# Reading a nanobody interface, one change at a time

The target is a phosphoribulokinase/uridine kinase domain-containing protein from Cytophagales.

Target sequence: MLIGIGGVSRSGKSTLANLLVTHFRKTGKKAIIFHQDDFVFPETQIPKVRDKTDWESPASIDHQLLYELVKEFKDRFDVVIVDGLFAFYDENLNSLYDKRLFVKISRRSFYIRKVADRRWGYVPTWFVDHIWKSFLKYGNSKTIHGDYLTISGEDEFDMKKALKYLEG

Starting nanobody, numbered sequentially along the chain: EVQLVESGGGLVQTGDSLRLSCAASGSTFNIYLMAWFRQAPGKQRELVARVTRRGNIDYADFAKVRFTISRDTAKQTVYLQMSSLRPEDTAVYYCAVVAGRSLYWGQGTQVTVSS

This is the structural model for those sequences.
């Protein structure tokens, strides 16, 4: 089973992916996660927005590489999960998903979480705005081709709802 | 192209430790992921552990407590430190590397754990 997990930066999509992998492994299934953010082009090949590398655009991601890896690994595992802001952007990869989850948070929750996140140092307000706009254009649920389930990222994940969808 | 050289396998006793190494050479600049897989006789190849270029690590459940994956980015080498080895860990251990748009496999190194 190939599962895609989308949602804006800081929505908790990687946390949900880890919870699902833990669940499937505890039930005896072979499961793996591909985090889309691990499949970026070298920084010198990524477009800039103002004076910063545009890590939060679909052009930053080697979608063909991720697609080829998912194809190679999907028959070797019972469950393969891909999570990313642009998890559904590439139509070749999107056509392979058996199930799609979208982790939703409000714009306010995104801003609060992104400003509080000090792992990358200070992030200017214009770049936080850019991330949100890039999400709306390329990563929002409105851009998803195919069926998907929305899960709230505002609070603890509704794991029963998610598992019912994935297993039904 | 990437070439992989695995080492460190061998015959050990239950409870012993072993360290596997896999050195990548050639066009290693675009390595996105380095991993260890294993295959026991008559079984499918299974993930043991992987590390991504960004440092994200994932372990199979059987490996989480007893095994440690690490890498030396200067040497483009991935390691698997295996502790408290058991007979069920007996397998051929394969290094796998994603570089550029290709998945590369090593030739494998045999690990045999006796009682």
């Amino acid at each position: 089973m190939l599962i895609g997990i989308g949602g804006v930066s800081r929505s908790g999509k990687s946390t949900l992916a880890n919870l699902l992998v833990t669940h499937f492994r505890k039930t005896g299934k072979k499961a793996i996660i591909f985090h889309q953010d691990d499949f970026v082009f070298p920084e010198t090949q990524i477009p800039k927005v103002r004076d910063k590398t545009d890590w939060e655009s679909p052009a930053s991601i080697d979608h063909q590489l991720l697609y080829e890896l998912v194809k190679e690994f999907k028959d070797r595992f019972d469950v393969v999960i891909v999570d990313g802001l642009f998890a559904f952007y590439d139509e070749n990869l999107n056509s392979l998903y058996d199930k799609r989850l979208f982790v939703k948070i409000s714009r306010r929750s995104f801003y609060i979480r992104k400003v509080a996140d000090r792992r990358w140092g200070y992030v200017p307000t214009w770049f936080v705005d850019h991330i949100w706009k890039s999400f709306l254009k390329y990563g929002n649920s409105k851009t998803i081709h195919g069926d998907y389930l929305t899960i709230s990222g505002e609070d603890e994940f509704d794991m029963k709802k998610a598992l019912k969808y994935l297993e039904g | 192209e990437v070439q992989l050289v695995e080492s460190g396998g061998g015959l050990v006793q239950t409870g012993d430790s072993l360290r596997l190494s896999c050195a990548a050479s050639g066009s290693t600049f675009n390595i996105y992921l380095m991993a260890w897989f294993r295959q026991a006789p008559g079984k499918q190849r299974e993930l043991v552990a992987r590390v991504t270029r960004r440092g994200n690590i994932d372990y199979a459940d059987f490996a989480k407590v007893r095994f440690t994956i690490s890498r030396d980015t200067a040497k483009q080498t991935v390691y698997l430190q295996m502790s408290s080895l058991r007979p069920e860990d007996t397998a051929v251990y394969y290094c796998a590397v994603v570089a550029g748009r290709s998945l590369y496999w090593g030739q494998g190194t045999q690990v045999t754990v006796s009682s």

Every structure and every binding outcome described here is the output of a computer model; none was measured in a laboratory.

## CDR3 and CDR2, positions 98 and 56

The first trial makes one change in CDR3 of the starting nanobody, Val98 to Gln. The model cannot place the starting design reliably on the target, so no contact can be assigned to Val98. The change is predicted to weaken binding, and Gln98 has no reliable placement either. Swapping a nonpolar side chain for a polar one may be the problem, but no contacts are available to test that. The starting design remains the baseline.

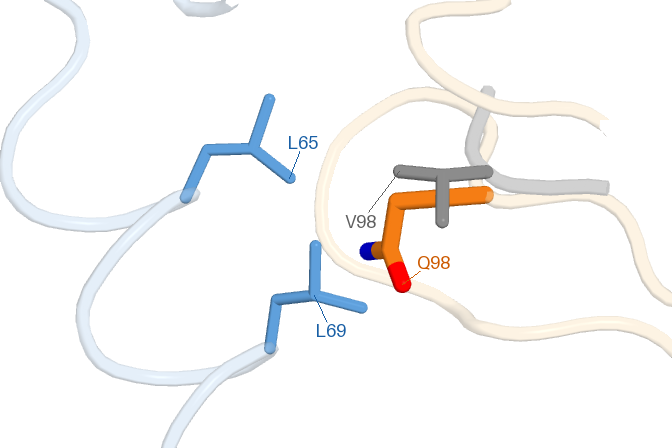
Val98 to Gln in the binder, with the old side chain in gray, the new one in orange, and target residues Leu65 and Leu69 in blue. Here and below, any dashes link polar atoms that lie close in one sampled model; the text goes by what most predictions agree on, which may be fewer bonds.

The second trial turns to CDR2 with Asn56 to Asp. Asn56, too, has no dependable contacts in the baseline. Predicted affinity decreases, and the model still finds no trustworthy pose. Asp brings a negative charge, which would be unwelcome if this loop faces acidic target residues; that is only an inference. The baseline is unchanged.

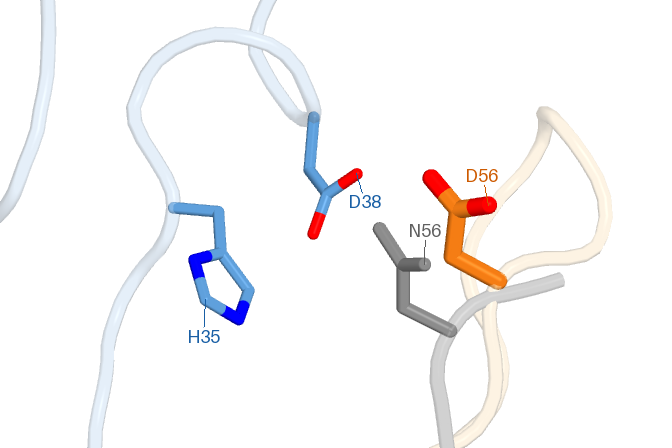
Asn56 to Asp in the binder, near target residues His35 and Asp38.

## CDR1, position 33

The next trial changes Leu33 to Arg in CDR1. Leu33 is nonpolar, and its surroundings are as uncertain as those of the other baseline residues. By the model, the Arg33 variant is less likely to bind, and its pose is also unreliable. A plausible reason is that a long, charged side chain suits this position less well than a nonpolar one. Leu33 stays.

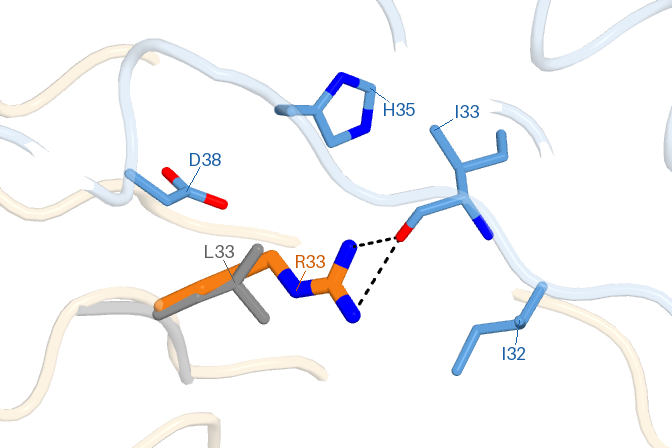
Leu33 to Arg, with the old binder laid onto the new pose, near target residues Ile32, Ile33, His35 and Asp38.

The same position is changed again, this time Leu33 to Met. The old residue still offers no contacts to compare against. This change is predicted to strengthen binding, and the complex now has a pose that can be read: Met33 rests against the target's Phe73. Met stays nonpolar but is longer and more flexible than Leu, which may help it settle against an aromatic ring. The Met33 design becomes the baseline.

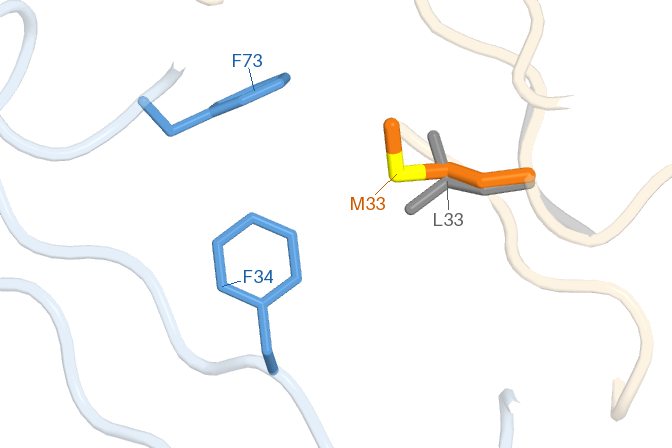
Leu33 to Met in the binder, near target residues Phe34 and Phe73.

## CDR2, position 52

With a readable pose, Thr52 in CDR2 can be seen to hydrogen-bond to the target's Asp38 and lie against it. The next trial changes Thr52 to Glu. The result is a large predicted loss, and the reliable pose disappears. Glu is negatively charged, as is Asp38, so repulsion is a likely contributor. The baseline keeps Thr52.

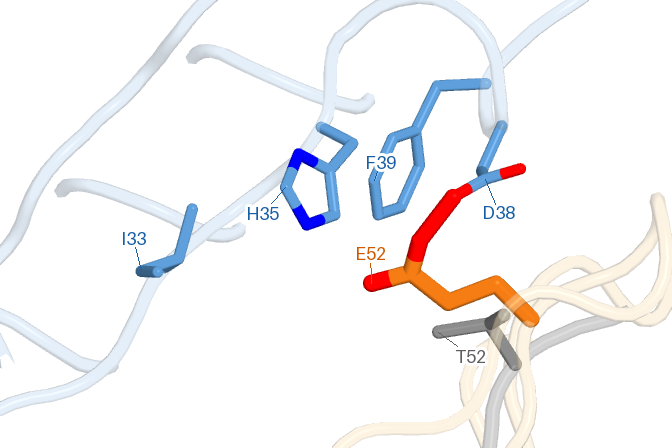
Thr52 to Glu in the binder, near target residues Ile33, His35, Asp38 and Phe39.

A gentler change follows at the same site, Thr52 to Ser, starting from the same contacts with Asp38. It is predicted to destabilize the complex, though less severely than Glu, and again the pose is lost. Ser keeps the hydroxyl group but lacks Thr's methyl, so the small nonpolar contact may matter alongside the hydrogen bond. Thr52 remains in the baseline.

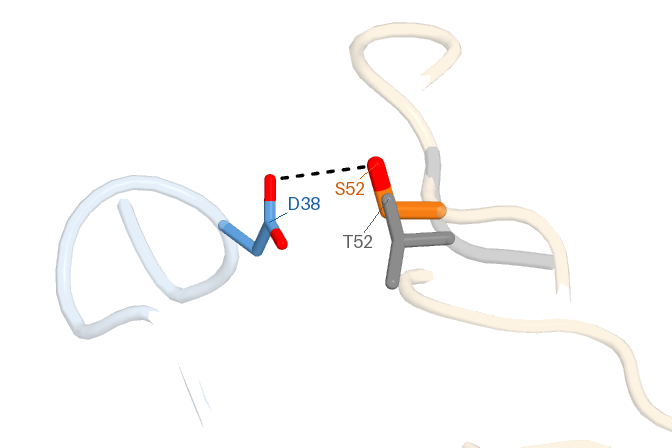
Thr52 to Ser in the binder, near target residue Asp38.

## Across the three loops

Attention moves to the start of CDR1, where Phe29 sits against the target's Pro42. The trial changes Phe29 to Thr. Predicted affinity stays about the same, even though Thr29 makes no lasting contact with the target. The Phe29 contact therefore seems to contribute little in this setting. The variant is not carried forward.

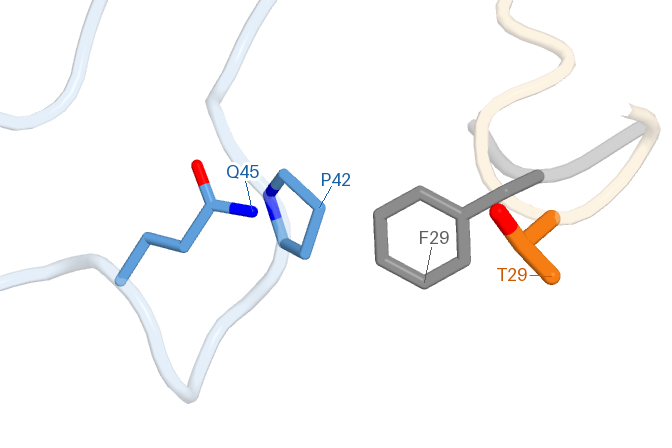
Phe29 to Thr in the binder, near target residues Pro42 and Gln45.

Another trial combines three changes: Thr52 to Asn and Arg54 to Leu in CDR2, and Ser102 to Asn in CDR3. In the baseline, Thr52 bonds to and lies against Asp38, Arg54 also lies against Asp38, and Ser102 has no steady contact. Together the changes are predicted to weaken binding severely, and no dependable pose remains. Disturbing two neighbors of Asp38 at once could account for this, but the trial cannot say which change does the harm. The baseline stands.

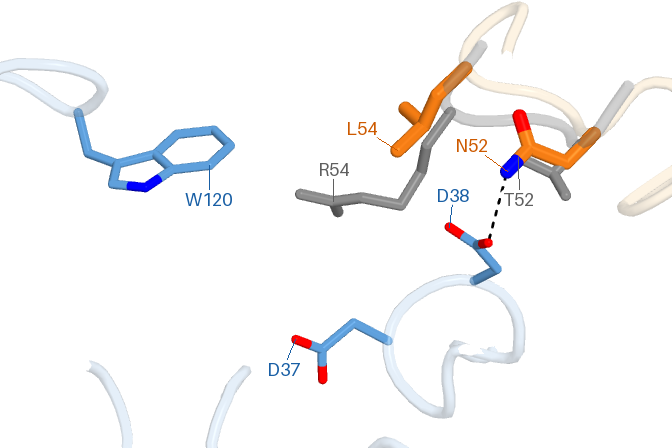
Thr52 to Asn and Arg54 to Leu in the binder, near target residues Asp37, Asp38 and Trp120.

The next trial also has three changes: Asn56 to Phe in CDR2, with Arg101 to Leu and Leu103 to Glu in CDR3. Asn56 hydrogen-bonds to Asp38; Arg101 forms a salt bridge with Asp62 and lies along Gln64; Leu103 rests against Glu72 and Phe73. The model predicts a large loss of affinity and no longer settles on a pose. One possible factor is that Glu103 places a negative charge near the target's Glu72, though the three effects cannot be separated. None of the changes is kept.

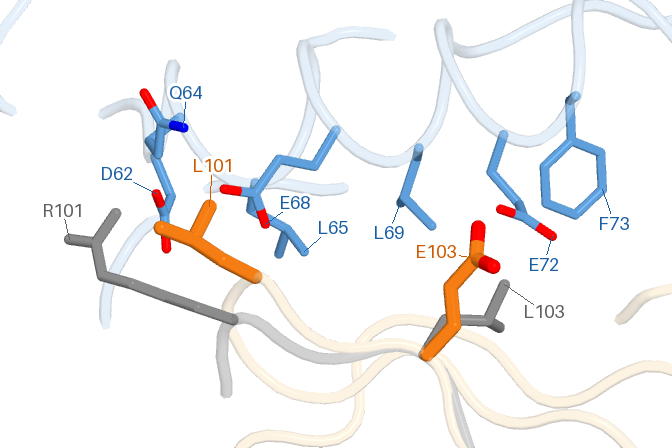
Arg101 to Leu and Leu103 to Glu, with the variant laid onto the earlier design's pose, near target residues Asp62, Gln64, Leu65, Glu68, Leu69, Glu72 and Phe73.

Position 33 returns with Met33 to Pro, which replaces the side chain resting on Phe73. The variant is much less likely to bind, by the model, and its pose is unreliable. Pro is rigid and restricts the backbone, so it may distort CDR1 as well as remove Met's flexible reach. Met33 stays.

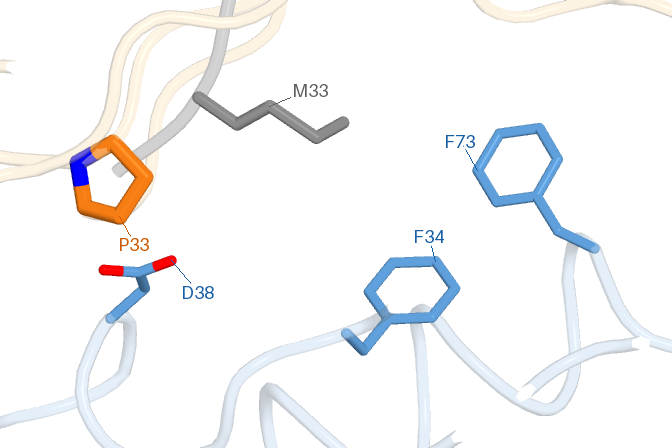
Met33 to Pro in the binder, near target residues Phe34, Asp38 and Phe73.

## CDR2, position 56

Asn56, hydrogen-bonded to Asp38 in the baseline, is now changed to Arg. This single change is predicted to strengthen binding. Arg56 forms salt bridges with both Asp37 and Asp38 and lies against His35. Nearby, the binder's Arg50 now contacts Ile32, and Arg54 gains a salt bridge with Asp37. A positive side chain facing two acidic residues is a sensible explanation, and it agrees with the predicted loss for Asp56. Arg56 enters the baseline.

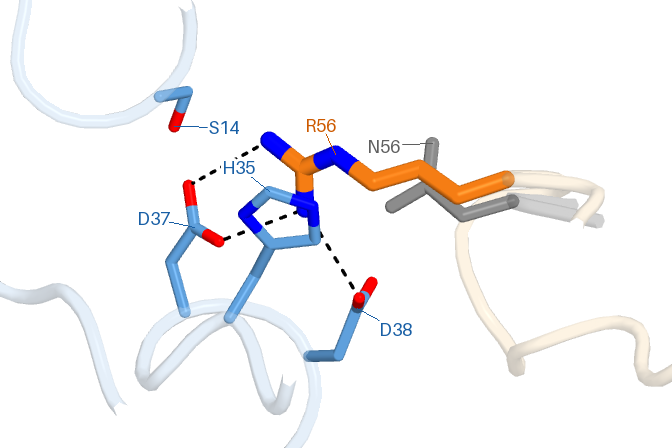
Asn56 to Arg in the binder, near target residues Ser14, His35, Asp37 and Asp38.

## CDR1, CDR2 and CDR3 together

One trial now changes all three loops: Tyr32 to Arg, Arg54 to Leu and Val98 to Gly. Tyr32 lies against Phe39 and Leu65. Arg54 contacts Asp37, Asp38 and the target's Trp120, with a salt bridge to Asp37. Val98 sits against Leu65 and Leu69.

The combination yields a predicted gain. Arg32 keeps its predecessor's contacts and adds a salt bridge with Asp62 and a side-chain hydrogen bond to the backbone of Val40. Leu54 still lies against Asp37 and Asp38, and its own backbone hydrogen-bonds to Asp38. Gly98 only grazes the two leucines. Elsewhere, Met33 reaches Leu69, and Arg53 exchanges a hydrogen bond to the backbone of Val40 for bonds to the backbones of Asp37 and Asp38. Tyr59 loses a backbone hydrogen bond to Arg25, while Arg45 no longer crowds the like-charged Arg76. Arg32's new polar contacts may help, but the gain belongs to the set, which becomes the baseline.

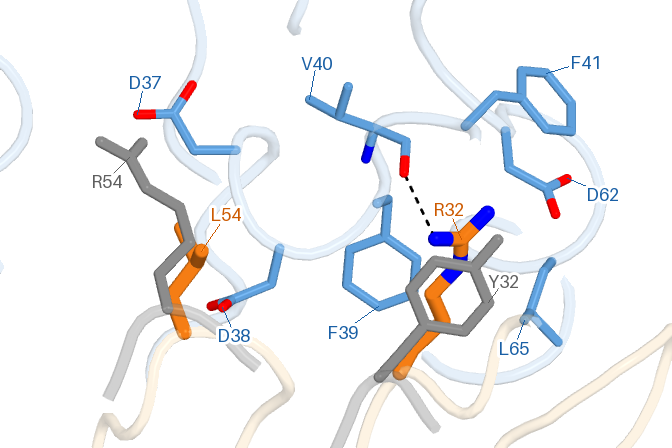
Tyr32 to Arg and Arg54 to Leu in the binder, near target residues Asp37, Asp38, Phe39, Val40, Phe41, Asp62 and Leu65.

## CDR3, positions 99 and 102

In CDR3, Ala99 only brushes Leu65. The trial changes it to Phe. A large loss is predicted, along with the loss of any reliable pose. Phe is far bulkier than Ala, so there may be too little room for it here. Ala99 is retained.

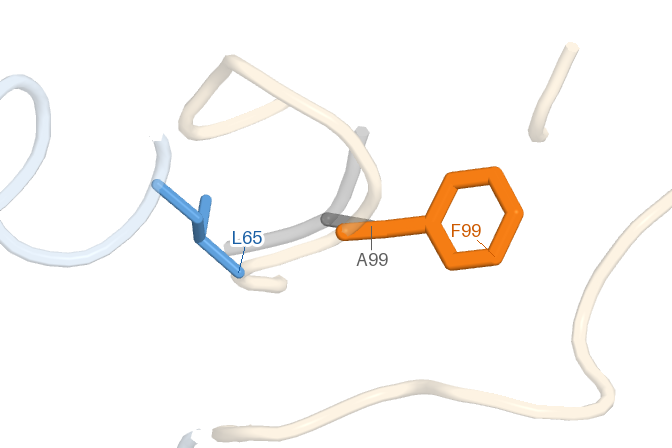
Ala99 to Phe in the binder, near target residue Leu65.

Ser102, which has only marginal contact with Leu65 and Leu69, is changed to Arg. The model predicts a more stable complex, yet Arg102 touches the same two residues just as lightly. The contacts do not explain the gain. Arg102 joins the baseline.

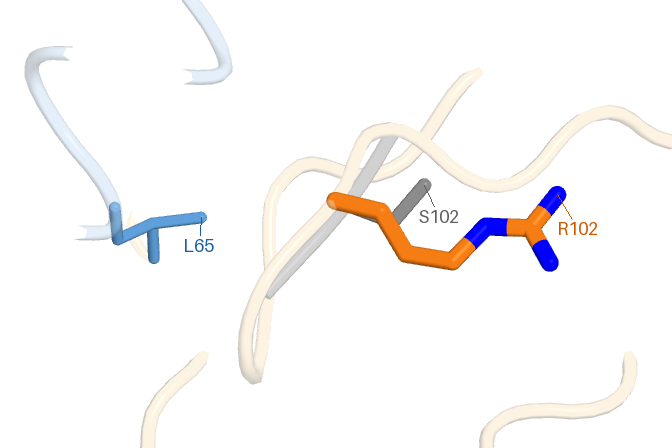
Ser102 to Arg in the binder, near target residue Leu65.

## CDR2 and CDR3 side by side

Arg53 in CDR2 now makes only slight contact with Asp38 and Val40. Changing it to Phe leaves predicted affinity essentially level. Phe53 sits more firmly against Asp38, and Arg56 gains a salt bridge with Asp37, but Arg32 loses its salt bridge with Asp62. These shifts may offset one another. The baseline keeps Arg53.

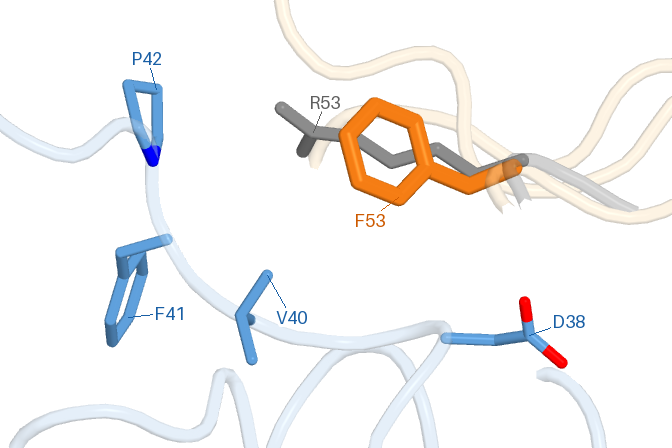
Arg53 to Phe in the binder, near target residues Asp38, Val40, Phe41 and Pro42.

Three CDR2 changes come next: Arg53 to Asn, Leu54 to Lys and Arg56 to Lys. Arg53 has its slight contacts, Leu54 lies against Asp37 and Asp38 with a backbone hydrogen bond to Asp38, and Arg56 contacts His35 and forms a salt bridge with Asp38. The set is predicted to weaken binding greatly, and the pose becomes unreliable. Both Lys residues are positive, so positive charge near the acidic pair is evidently not enough by itself. The responsible change cannot be singled out, and all three are dropped.

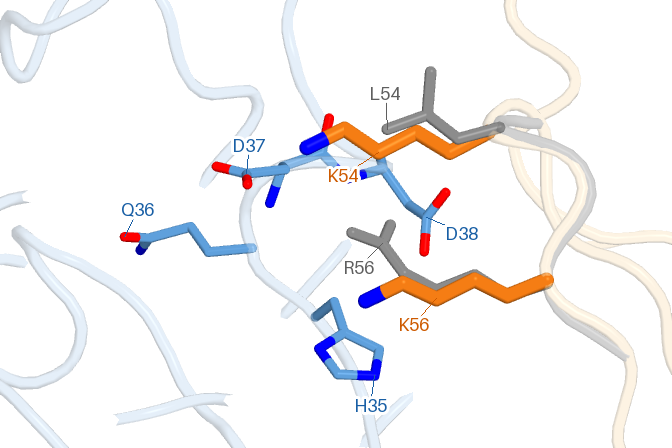
Leu54 to Lys and Arg56 to Lys, with the variant laid onto the earlier design's pose, near target residues His35, Gln36, Asp37 and Asp38.

A further trial combines Arg53 to Phe with three CDR3 changes: Ala99 to Gly, Gly100 to Asn and Arg101 to Ser. All four old residues make only light contact: Arg53 with Asp38 and Val40, Ala99 with Leu65, Gly100 with Asp62 and Leu65, and Arg101 with Gln64, Leu65 and Glu68.

The combination is more likely to bind, by the model. Phe53 rests on Asp38 and Val40. Ser101 hydrogen-bonds to Asp62, including through its backbone, and lies against Gln64. Gly99 and Asn100 still make only faint contact, with Leu65 and Asp62 respectively. Arg32 lies against Val40 but loses its salt bridge with Asp62, while Leu47 meets Phe73 and Trp105 meets Glu72. Because Phe53 alone made little difference, the CDR3 changes, or their pairing with Phe53, probably matter more; small, polar Ser101 may suit the site beside Asp62. All four changes are carried forward.

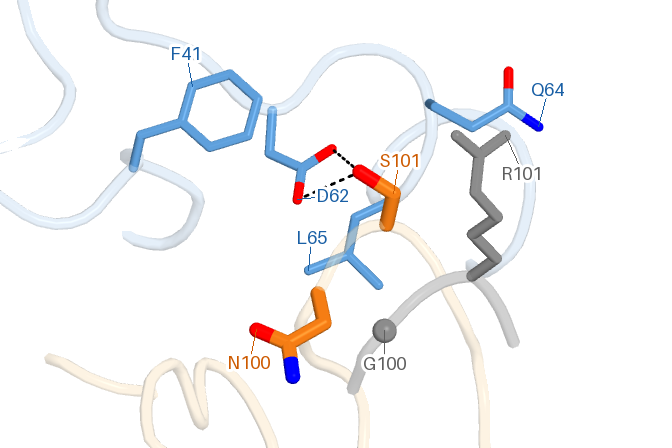
Gly100 to Asn and Arg101 to Ser in the binder, near target residues Phe41, Asp62, Gln64 and Leu65.

This last baseline is the best design overall, with a large predicted improvement over the starting nanobody and a confidently modelled interface.

Final nanobody sequence: EVQLVESGGGLVQTGDSLRLSCAASGSTFNIRMMAWFRQAPGKQRELVARVTFLGRIDYADFAKVRFTISRDTAKQTVYLQMSSLRPEDTAVYYCAVGGNSRLYWGQGTQVTVSS

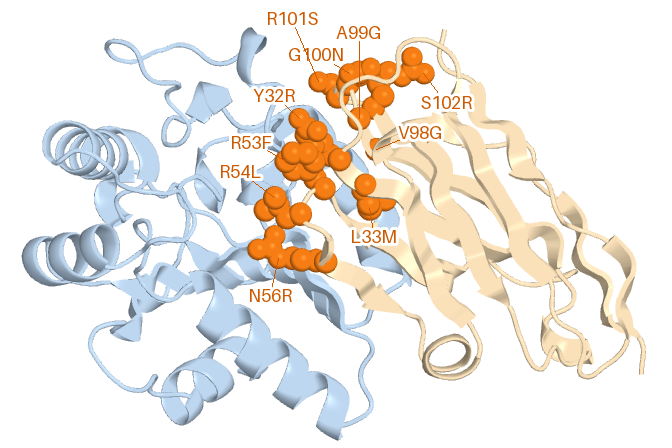
The whole final complex, with the target in pale blue, the binder in pale orange, and side chains that differ from the start shown as orange spheres.

## What this target wants from a binder

The predictions favor a CDR2 that answers the acidic pair Asp37 and Asp38. Position 56 wants Arg: its gain is isolated, while Asp is predicted to hurt, and Phe and Lys appear only in losing combinations. Position 52 wants Thr, which bonds to and lies against Asp38; Ser and Glu are each predicted to be worse. Leu54 and Phe53 serve in the final design, but Leu54 was never tested alone, and Phe53 alone was neutral.

At position 33, the predictions favor a flexible, nonpolar side chain against Leu69 and Phe73. Met does better than Leu, while Arg and Pro are best avoided. Nonpolar Leu103 extends this contact to Leu69 and Glu72; Glu103 was part of a strongly losing set, so an acidic residue there looks risky.

Near Leu65 and Asp62, CDR3 appears to want compact residues. Phe99 is strongly disfavored, whereas Gly98, Gly99 and Ser101 arrived in winning combinations, so their separate value is unproven. Arg102 has an isolated predicted gain without a clear contact to explain it. Arg32 bridges Phe39, Val40 and Leu65 in the final model, though its own contribution is also untested. Above all, the predictions caution against adding negative charge beside Asp38 and against bulk at position 99.